Reshaping a minibinder against a type I restriction-modification specificity domain

An arginine stood on one of the target's helices, directly beside a leucine, offering a binder both a positive charge and a long hydrocarbon stem to lean on. It belonged to a bacterial type I restriction modification DNA specificity domain-containing protein, for which we will follow the design of a 94-residue minibinder. All the structures and binding outcomes here came from computation, and none from experiment.

The target sequence, possibly a single domain of the protein, was: MGEWKKVRIGKIFHLEKGCLQSSKCIQGKYDFITAAKDWKTHNTYTHDCEAIVYAVAASGSLGQAHYINGKFIASDLCLILTEKDKTKYPINFLFYQIIFESLRDEVVSKTKTGTSKEAISQKNFSAYEIPYFSIDFQNANYQRLINAKKDNC

The starting binder was: MEEDFEDSEEDEDFVIELYKLQQRLRNGISAEDLEELERLLQKSSSRERIAAVEKIESMVRAGKPPSEIRSLLARFILEFLPESHEREKAARRR

Co-folded model of the target and the binder:
Amino acid sequence: MGEWKKVRIGKIFHLEKGCLQSSKCIQGKYDFITAAKDWKTHNTYTHDCEAIVYAVAASGSLGQAHYINGKFIASDLCLILTEKDKTKYPINFLFYQIIFESLRDEVVSKTKTGTSKEAISQKNFSAYEIPYFSIDFQNANYQRLINAKKDNC
Amino acid sequence: MEEDFEDSEEDEDFVIELYKLQQRLRNGISAEDLEELERLLQKSSSRERIAAVEKIESMVRAGKPPSEIRSLLARFILEFLPESHEREKAARRR
């Protein structure tokens, strides 16, 4: 049996809220990752790394998981997930983007708060437990799942 | 006759087919989705996999919200993915 365990998202990933409001965007050469599916651009960046950018606000966008490797700035409607502990929890970010995509409805249901303006609580998201699989498992199964997703087109 | 060799890969096909189905359900439930579930039943050889497909099909026929069906699919994908991984490892050893 392959070994996996449920681990809090906040143990696996470092969590940081994005800082840019869409109304303050100045078109430029860097990716501006919004909560929505379509990205914009901006003239400055705050990060240059591999990350998952996860939409935590705007009810239609809740749970949208974006993958980026490079220079970017993220919306204040998003959490930025970066590697926290390369020794204990190494990450294939493409694999975990697929995992978050697959789990979206469940994660949103279990972590959202509010009655009129629904949002995902960072506290609840950080505490939510997901399966952590070995890095070899992540690498092997990412390729198979991406190939399957491509064939669906 | 040319398809006899492919029957040996049905277990890997199962988790991949569940994932493909989940991707299609993002936009709702279609008659094509029900046909896909029936194909999965015909291909499945284990009790656990047959039970999973039957539960998914019953939710679809009961008109459950797509979000609930996608959540169930996610749970089954994660449940069956370890076995699929171990079969892939064995195949890679030659």

That arginine was the target's Arg144. On the binder's first helix, Ile16 rested against it, Tyr19 lay among target Ile98, Leu145, Ala148 and Lys149, and Gln22 hydrogen-bonded to target Ser102. On the fourth helix, Ala74, Leu78 and Leu81 covered a hydrophobic patch formed by target Leu103, Pro131, Phe133 and Phe137, while binder Arg70 paired with target Asp105. Each variant was built from, and compared with, the best design at the time, which I will call the template.

We begin with p.Arg24Leu, for which computed binding went down sharply. Arg24, on the binder's first helix, had only grazed target Asn152, and the leucine variant could not be placed reliably on the target. So faint a contact did not explain so large a loss.

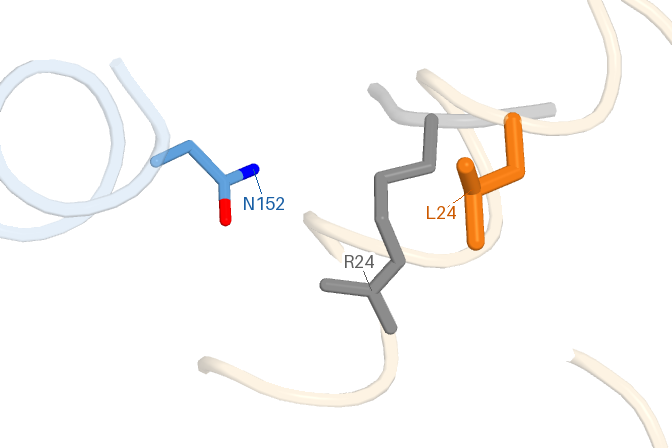
The p.Arg24Leu variant is overlaid on the earlier pose near target Asn152, with the old side chain gray, the new one orange and the target blue. Only one of the repeated predictions is pictured each time, with dashes for its possible hydrogen bonds; some don't hold up in repeat predictions, and the text doesn't count them.

With p.Pro82Ser, the modelled interface improved. The proline, in the fourth helix, had skimmed target Gly2, Trp4, Phe133 and Phe137, whereas serine settled against Trp4. Contacts shifted elsewhere too: binder Leu81 replaced Leu78 against target Phe133, binder Ile16 reached target Leu145, and binder Ser84 traded a hydrogen bond to target Arg144 for contact with Phe137. Proline cannot donate a backbone hydrogen bond, so removing it may have let the helix seat differently. This variant became the template.

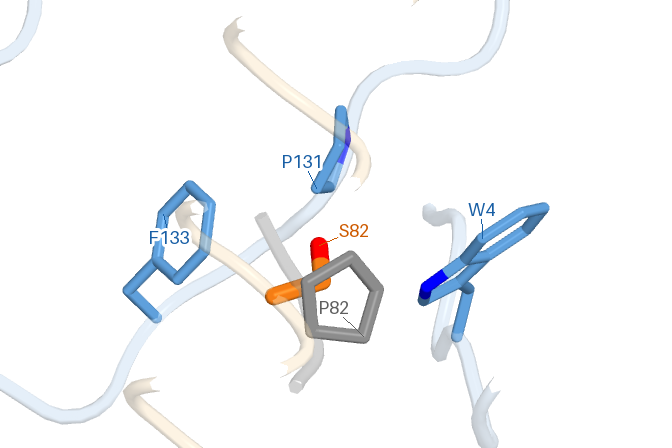
The p.Pro82Ser site is shown with target Trp4, Pro131 and Phe133, the old binder overlaid on the new pose.

Next came p.Arg26Tyr, and computed binding went down. The binder's arginine had hydrogen-bonded to the backbone of target Glu101, but tyrosine merely brushed Glu101, Arg104 and Asp105 on the target. Binder Ile16 also slipped off target Leu145. In this setting, a flexible arginine probably reached its partner more easily than a rigid ring could.

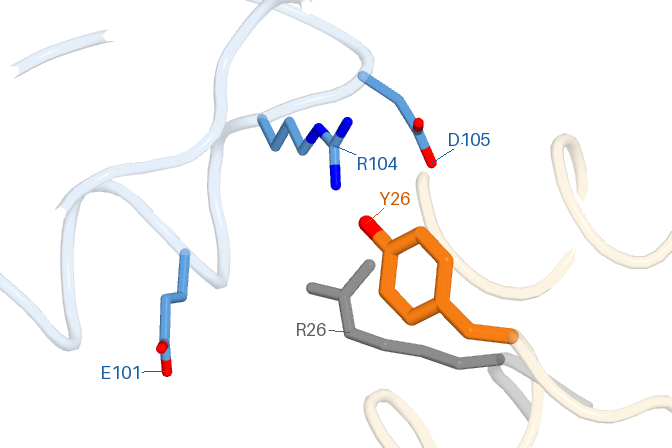
Here p.Arg26Tyr appears beside target Glu101, Arg104 and Asp105.

Under the pair p.Glu79Val/p.Arg92Phe, the modelled interface deteriorated. Binder Glu79 had lain against target Trp4, which the shorter valine scarcely reached. Binder Arg92 had made glancing contact with target Asp136, and phenylalanine found no lasting partner. Either change to the fourth helix could have been responsible.

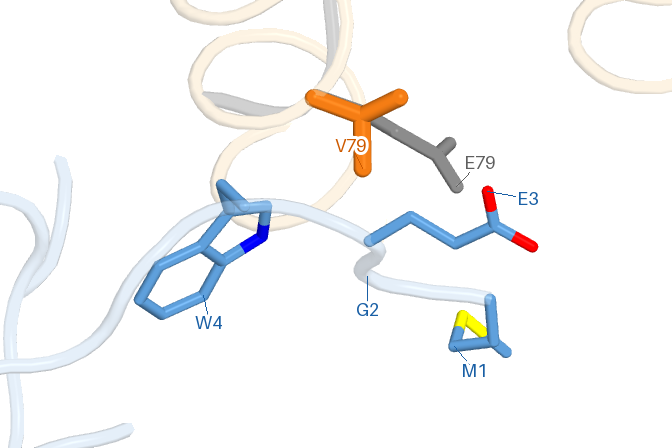
The p.Glu79Val substitution is drawn with target Met1, Gly2, Glu3 and Trp4.

On the same helix, p.Glu86His sent computed binding down. Neither glutamate nor histidine held a steady contact with the target, so the interface offered no explanation.

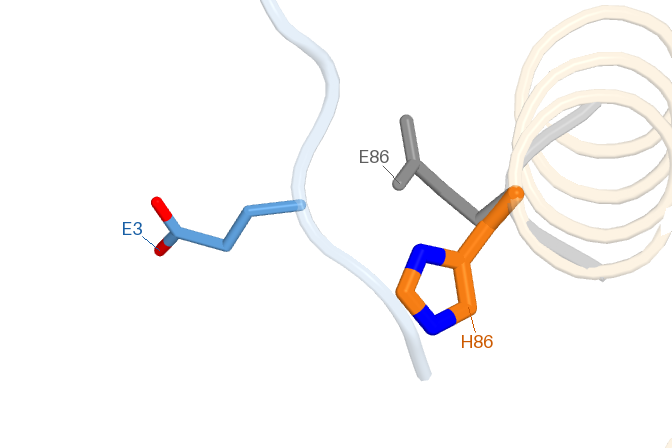
This view shows p.Glu86His and target Glu3.

Back on the first helix, p.Lys20His made the modelled interface deteriorate badly. Lysine had stretched along target Ala148 and Asn152, with a backbone hydrogen bond to the latter, while histidine kept only a light touch on Ala148. Binder Glu12 gained packing against target Arg144, but binder Asp13 lost its salt bridge there, and binder Ile16 left target Leu145. A short, flat ring seemed a poor stand-in for the long lysine chain.

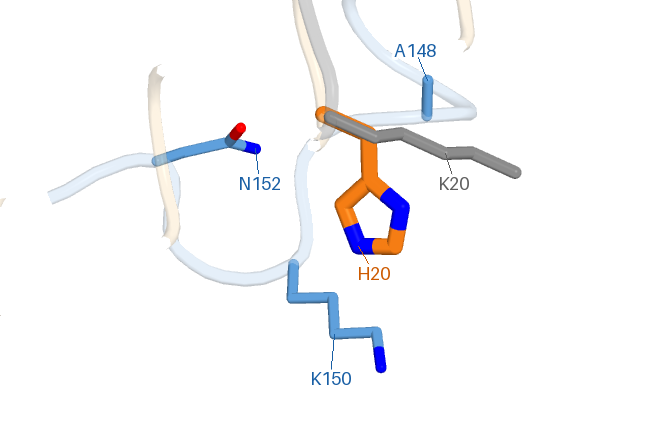
Target Ala148, Lys150 and Asn152 are drawn around p.Lys20His.

Computed binding also went down with p.Lys89Asp. Neither residue at this fourth-helix position engaged the target consistently, leaving the cause open. Aspartate generally suits helices less well than lysine, which may have contributed.

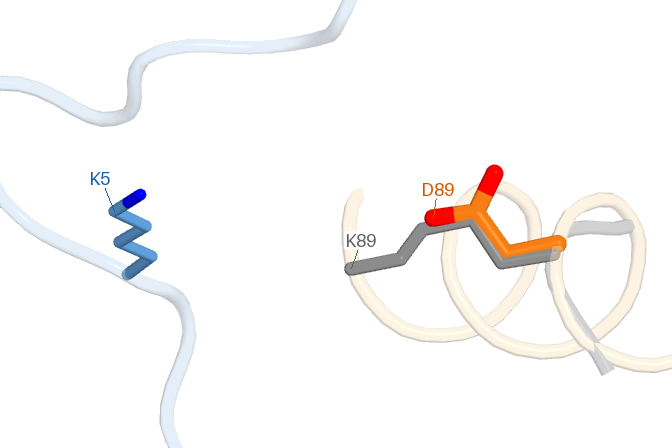
The p.Lys89Asp site is seen with target Lys5.

When p.Glu86Ile was tried, the modelled interface deteriorated. Isoleucine just reached target Gly2, where glutamate had had no stable partner. As with histidine at this position, direct contacts did not account for the loss.

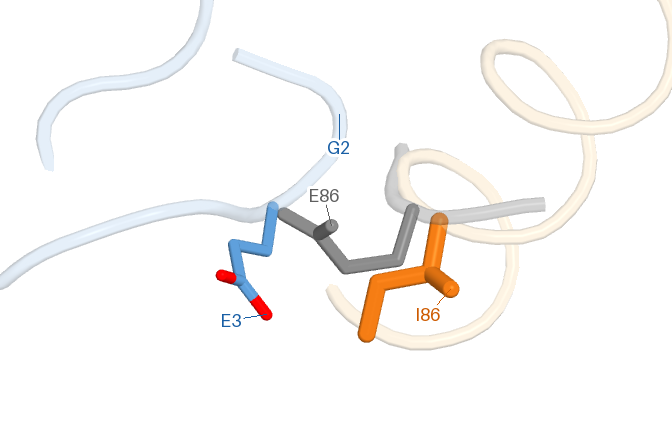
Here p.Glu86Ile is shown near target Gly2 and Glu3.

Then came p.Glu12Met, and computed binding went up. Glu12, on the binder's first helix, had formed a salt bridge with target Arg144. Methionine gave that up and lay against target Asn141 and Leu145. An exposed ion pair competes with water, and binder Glu9 and Asp13 were available to pair with the arginine, so covering the neighbouring leucine was plausibly worth more. The template now carried Met12 along with Ser82.

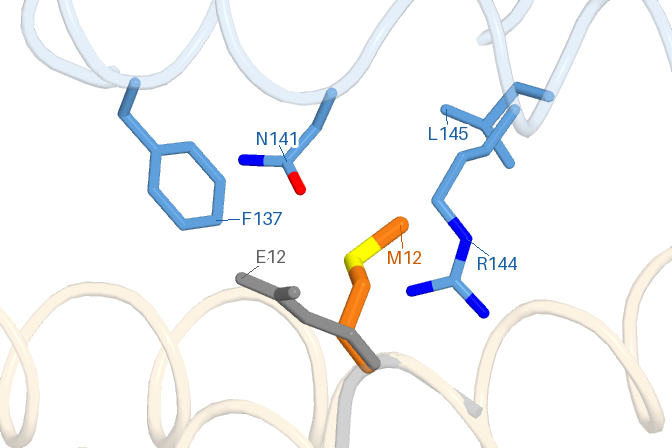
The p.Glu12Met substitution appears among target Phe137, Asn141, Arg144 and Leu145.

With p.Asp13Ala, computed binding stayed about level. The aspartate's salt bridge to target Arg144 gave way to a marginal alanine contact, and binder His85 picked up target Ser134. That bridge appeared dispensable, although the new contact may have offset its loss.

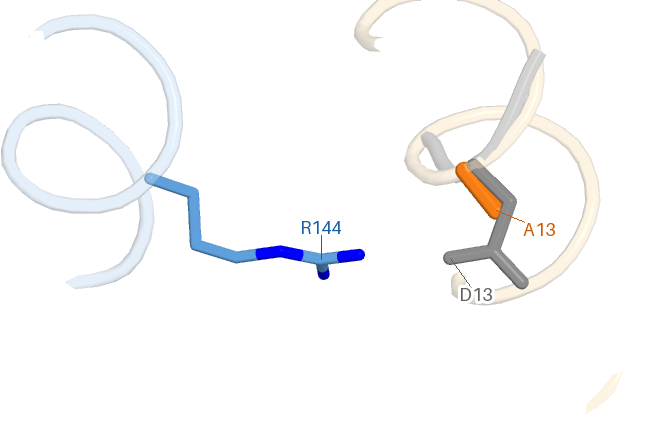
This view shows p.Asp13Ala beside target Arg144.

The modelled interface was likewise little changed by p.Ile16Leu. Both isomers rested on target Arg144 and Leu145, suggesting that hydrophobic bulk mattered more here than where the side chain branched.

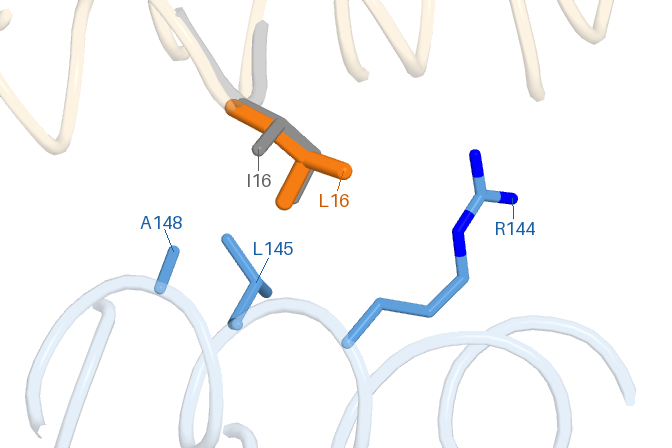
Target Arg144, Leu145 and Ala148 are shown with p.Ile16Leu.

After p.Leu81Lys, computed binding went down steeply. The binder's leucine had nestled against target Phe133 and Phe137, and with lysine no dependable bound arrangement emerged. The likely difficulty was taking a charged group out of water and into a greasy patch.

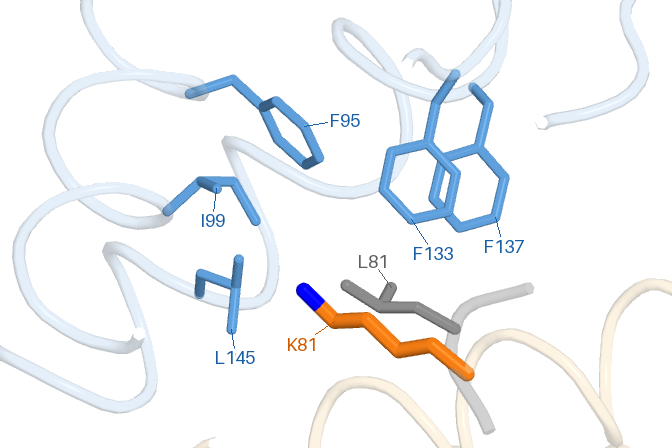
The p.Leu81Lys site is drawn with target Phe95, Ile99, Phe133, Phe137 and Leu145.

At the same position, p.Leu81Tyr caused the modelled interface to deteriorate severely. Tyrosine kept both phenylalanine contacts and also reached target Phe95, Ile99 and Leu145. However, binder Met12 and Tyr19 lost their hold on target Leu145, and binder Ala74 came away from target Leu103. The larger ring may have propped the surfaces apart or buried its hydroxyl unfavorably. Notice that a residue could gain contacts while the design as a whole suffered.

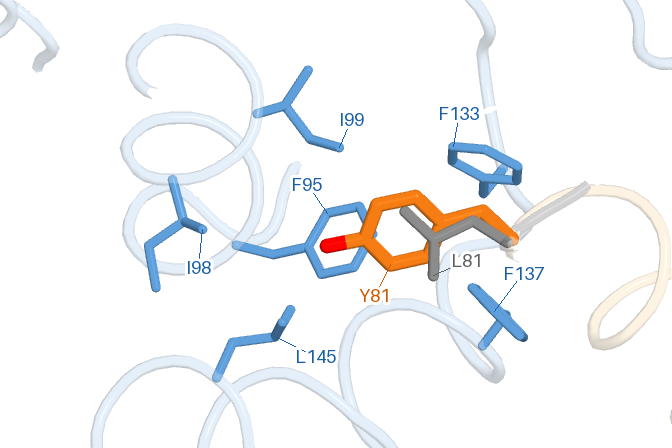
Here p.Leu81Tyr sits among target Phe95, Ile98, Ile99, Phe133, Phe137 and Leu145.

For p.Gln22Asn/p.Arg26Tyr, computed binding held roughly steady. The shorter asparagine lost the glutamine's hydrogen bonds to target Ser102, and binder position 26 exchanged a salt bridge with target Glu101 for a hydrogen bond to Asp105. Binder Gln23, Ile77 and Glu88 found contacts with target Glu101, Ser102 and Asn141, respectively, while binder Ile16 and Tyr19 left target Leu145. Tyrosine alone had hurt earlier, so the rearrangement may have compensated, but the template had also changed and I cannot credit the asparagine.

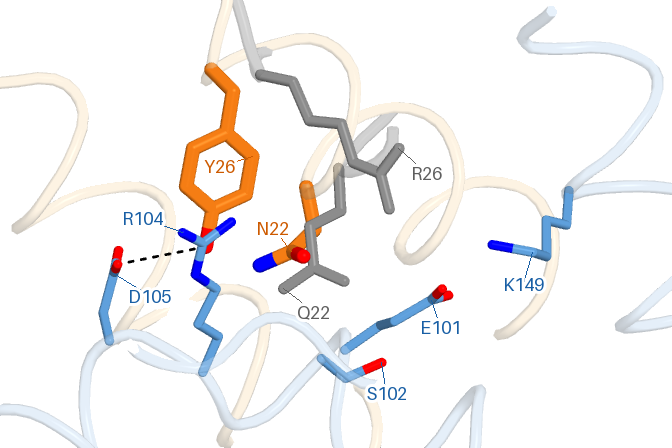
The pair p.Gln22Asn/p.Arg26Tyr is shown with target Glu101, Ser102, Arg104, Asp105 and Lys149.

The combination p.Glu9Gln/p.Glu79Gln left the modelled interface about as good as before. Binder position 9 lost its salt bridge to target Arg144, while position 79 went from skimming target Trp4 to lying against it and Met1. The effects may have cancelled, or both may have been small.

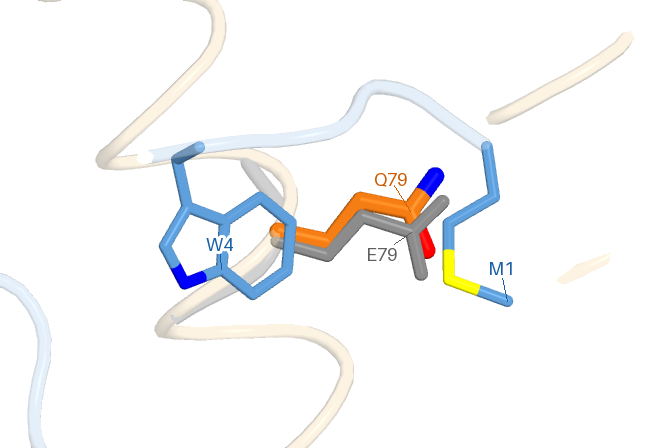
This view shows p.Glu79Gln with target Met1 and Trp4.

With p.Gln23Arg/p.Leu78Met, the modelled interface improved. Binder Gln23 had hovered at the edge of target Glu101, Lys149 and Asn152. Arginine formed a salt bridge with the glutamate and lay along the lysine and asparagine. On the fourth helix, methionine kept the leucine's partners, target Ile99, Leu103 and Pro131. Elsewhere, binder Tyr19 shifted from target Leu145 toward Glu101, and binder Arg92 paired with target Asp136. The arginine's reach and charge made an attractive explanation, but neither substitution was tested alone. Both entered the template.

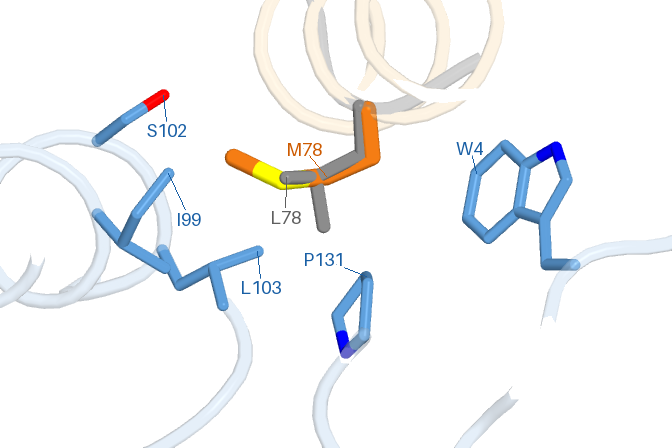
The p.Leu78Met substitution appears with target Trp4, Ile99, Ser102, Leu103 and Pro131.

Computed binding hardly moved with p.Asp13Gln/p.Glu86Asn. Binder Gln13 replaced the salt bridge to target Arg144 with a hydrogen bond, and binder Asn86 hydrogen-bonded to the backbone of target Gly2. This agreed with the earlier sign that position 13 did not need a charge.

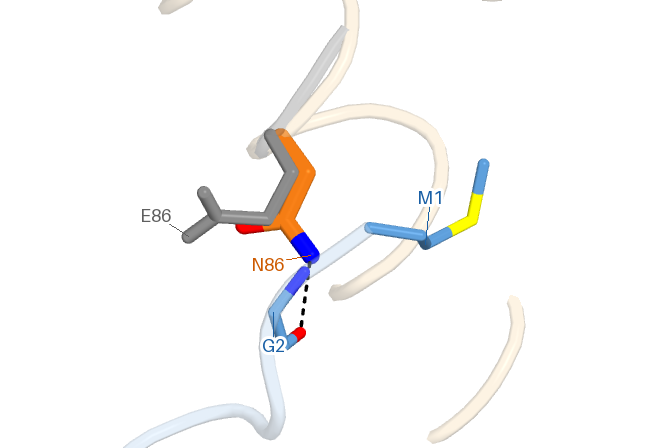
Here p.Glu86Asn is drawn near target Met1 and Gly2.

With p.Ser67Val/p.Glu86Asn, the modelled interface was essentially no better or worse. Valine made firmer contact with target Asp105 than serine had, while asparagine only brushed target Glu3 and Trp4, and binder Glu83 lost touch with target Met1. Asparagine was thus tolerated at position 86 in both pairings, though neither was carried forward.

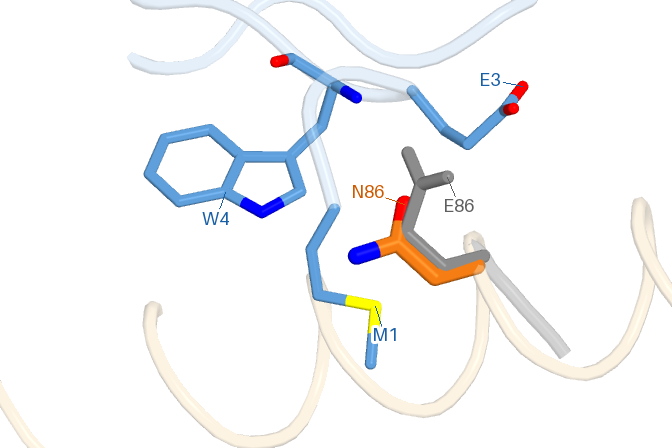
Target Met1, Glu3 and Trp4 are shown around p.Glu86Asn.

The best design overall therefore carried p.Glu12Met/p.Gln23Arg/p.Leu78Met/p.Pro82Ser. Its computed binding had gone up greatly from the start, and its interface was predicted with confidence.

Its sequence was: MEEDFEDSEEDMDFVIELYKLQRRLRNGISAEDLEELERLLQKSSSRERIAAVEKIESMVRAGKPPSEIRSLLARFIMEFLSESHEREKAARRR

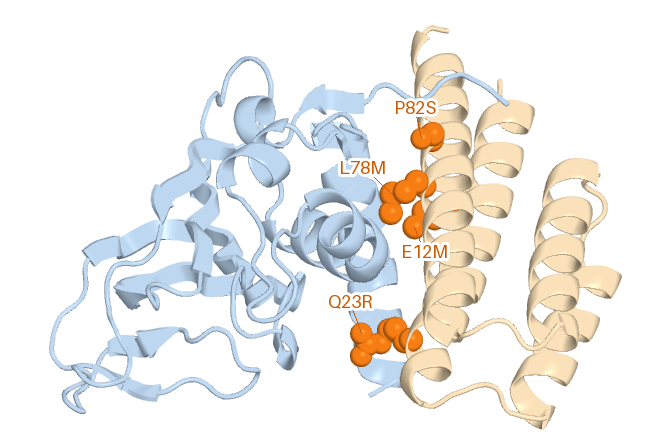
The whole final complex shows the target in pale blue and the binder in pale orange, with the substituted side chains as orange spheres.

So what did this target want from a binder? Along the first helix, the predictions favored nonpolar side chains beside target Arg144 and Leu145: methionine at binder position 12, and isoleucine or leucine at 16. Acids at 9 and 13 could pair with the arginine, but neither seemed essential by itself. Farther along, the favored design kept Tyr19, which was never varied, a long lysine at 20 against target Ala148 and Asn152, and arginines at 23 and 26 facing target Glu101.

Along the fourth helix, the predictions favored leucine at 81 against target Phe133 and Phe137, and serine over proline at 82. Position 78 presented a hydrophobic side chain to target Ile99, Leu103 and Pro131, with methionine supported only in company with binder Arg23. The predictions argued most strongly against lysine or tyrosine at 81, histidine at 20 and leucine at 24. They also advised care with the binder's charged residues at 86 and 89, where having no steady target contact did not make a position free to change.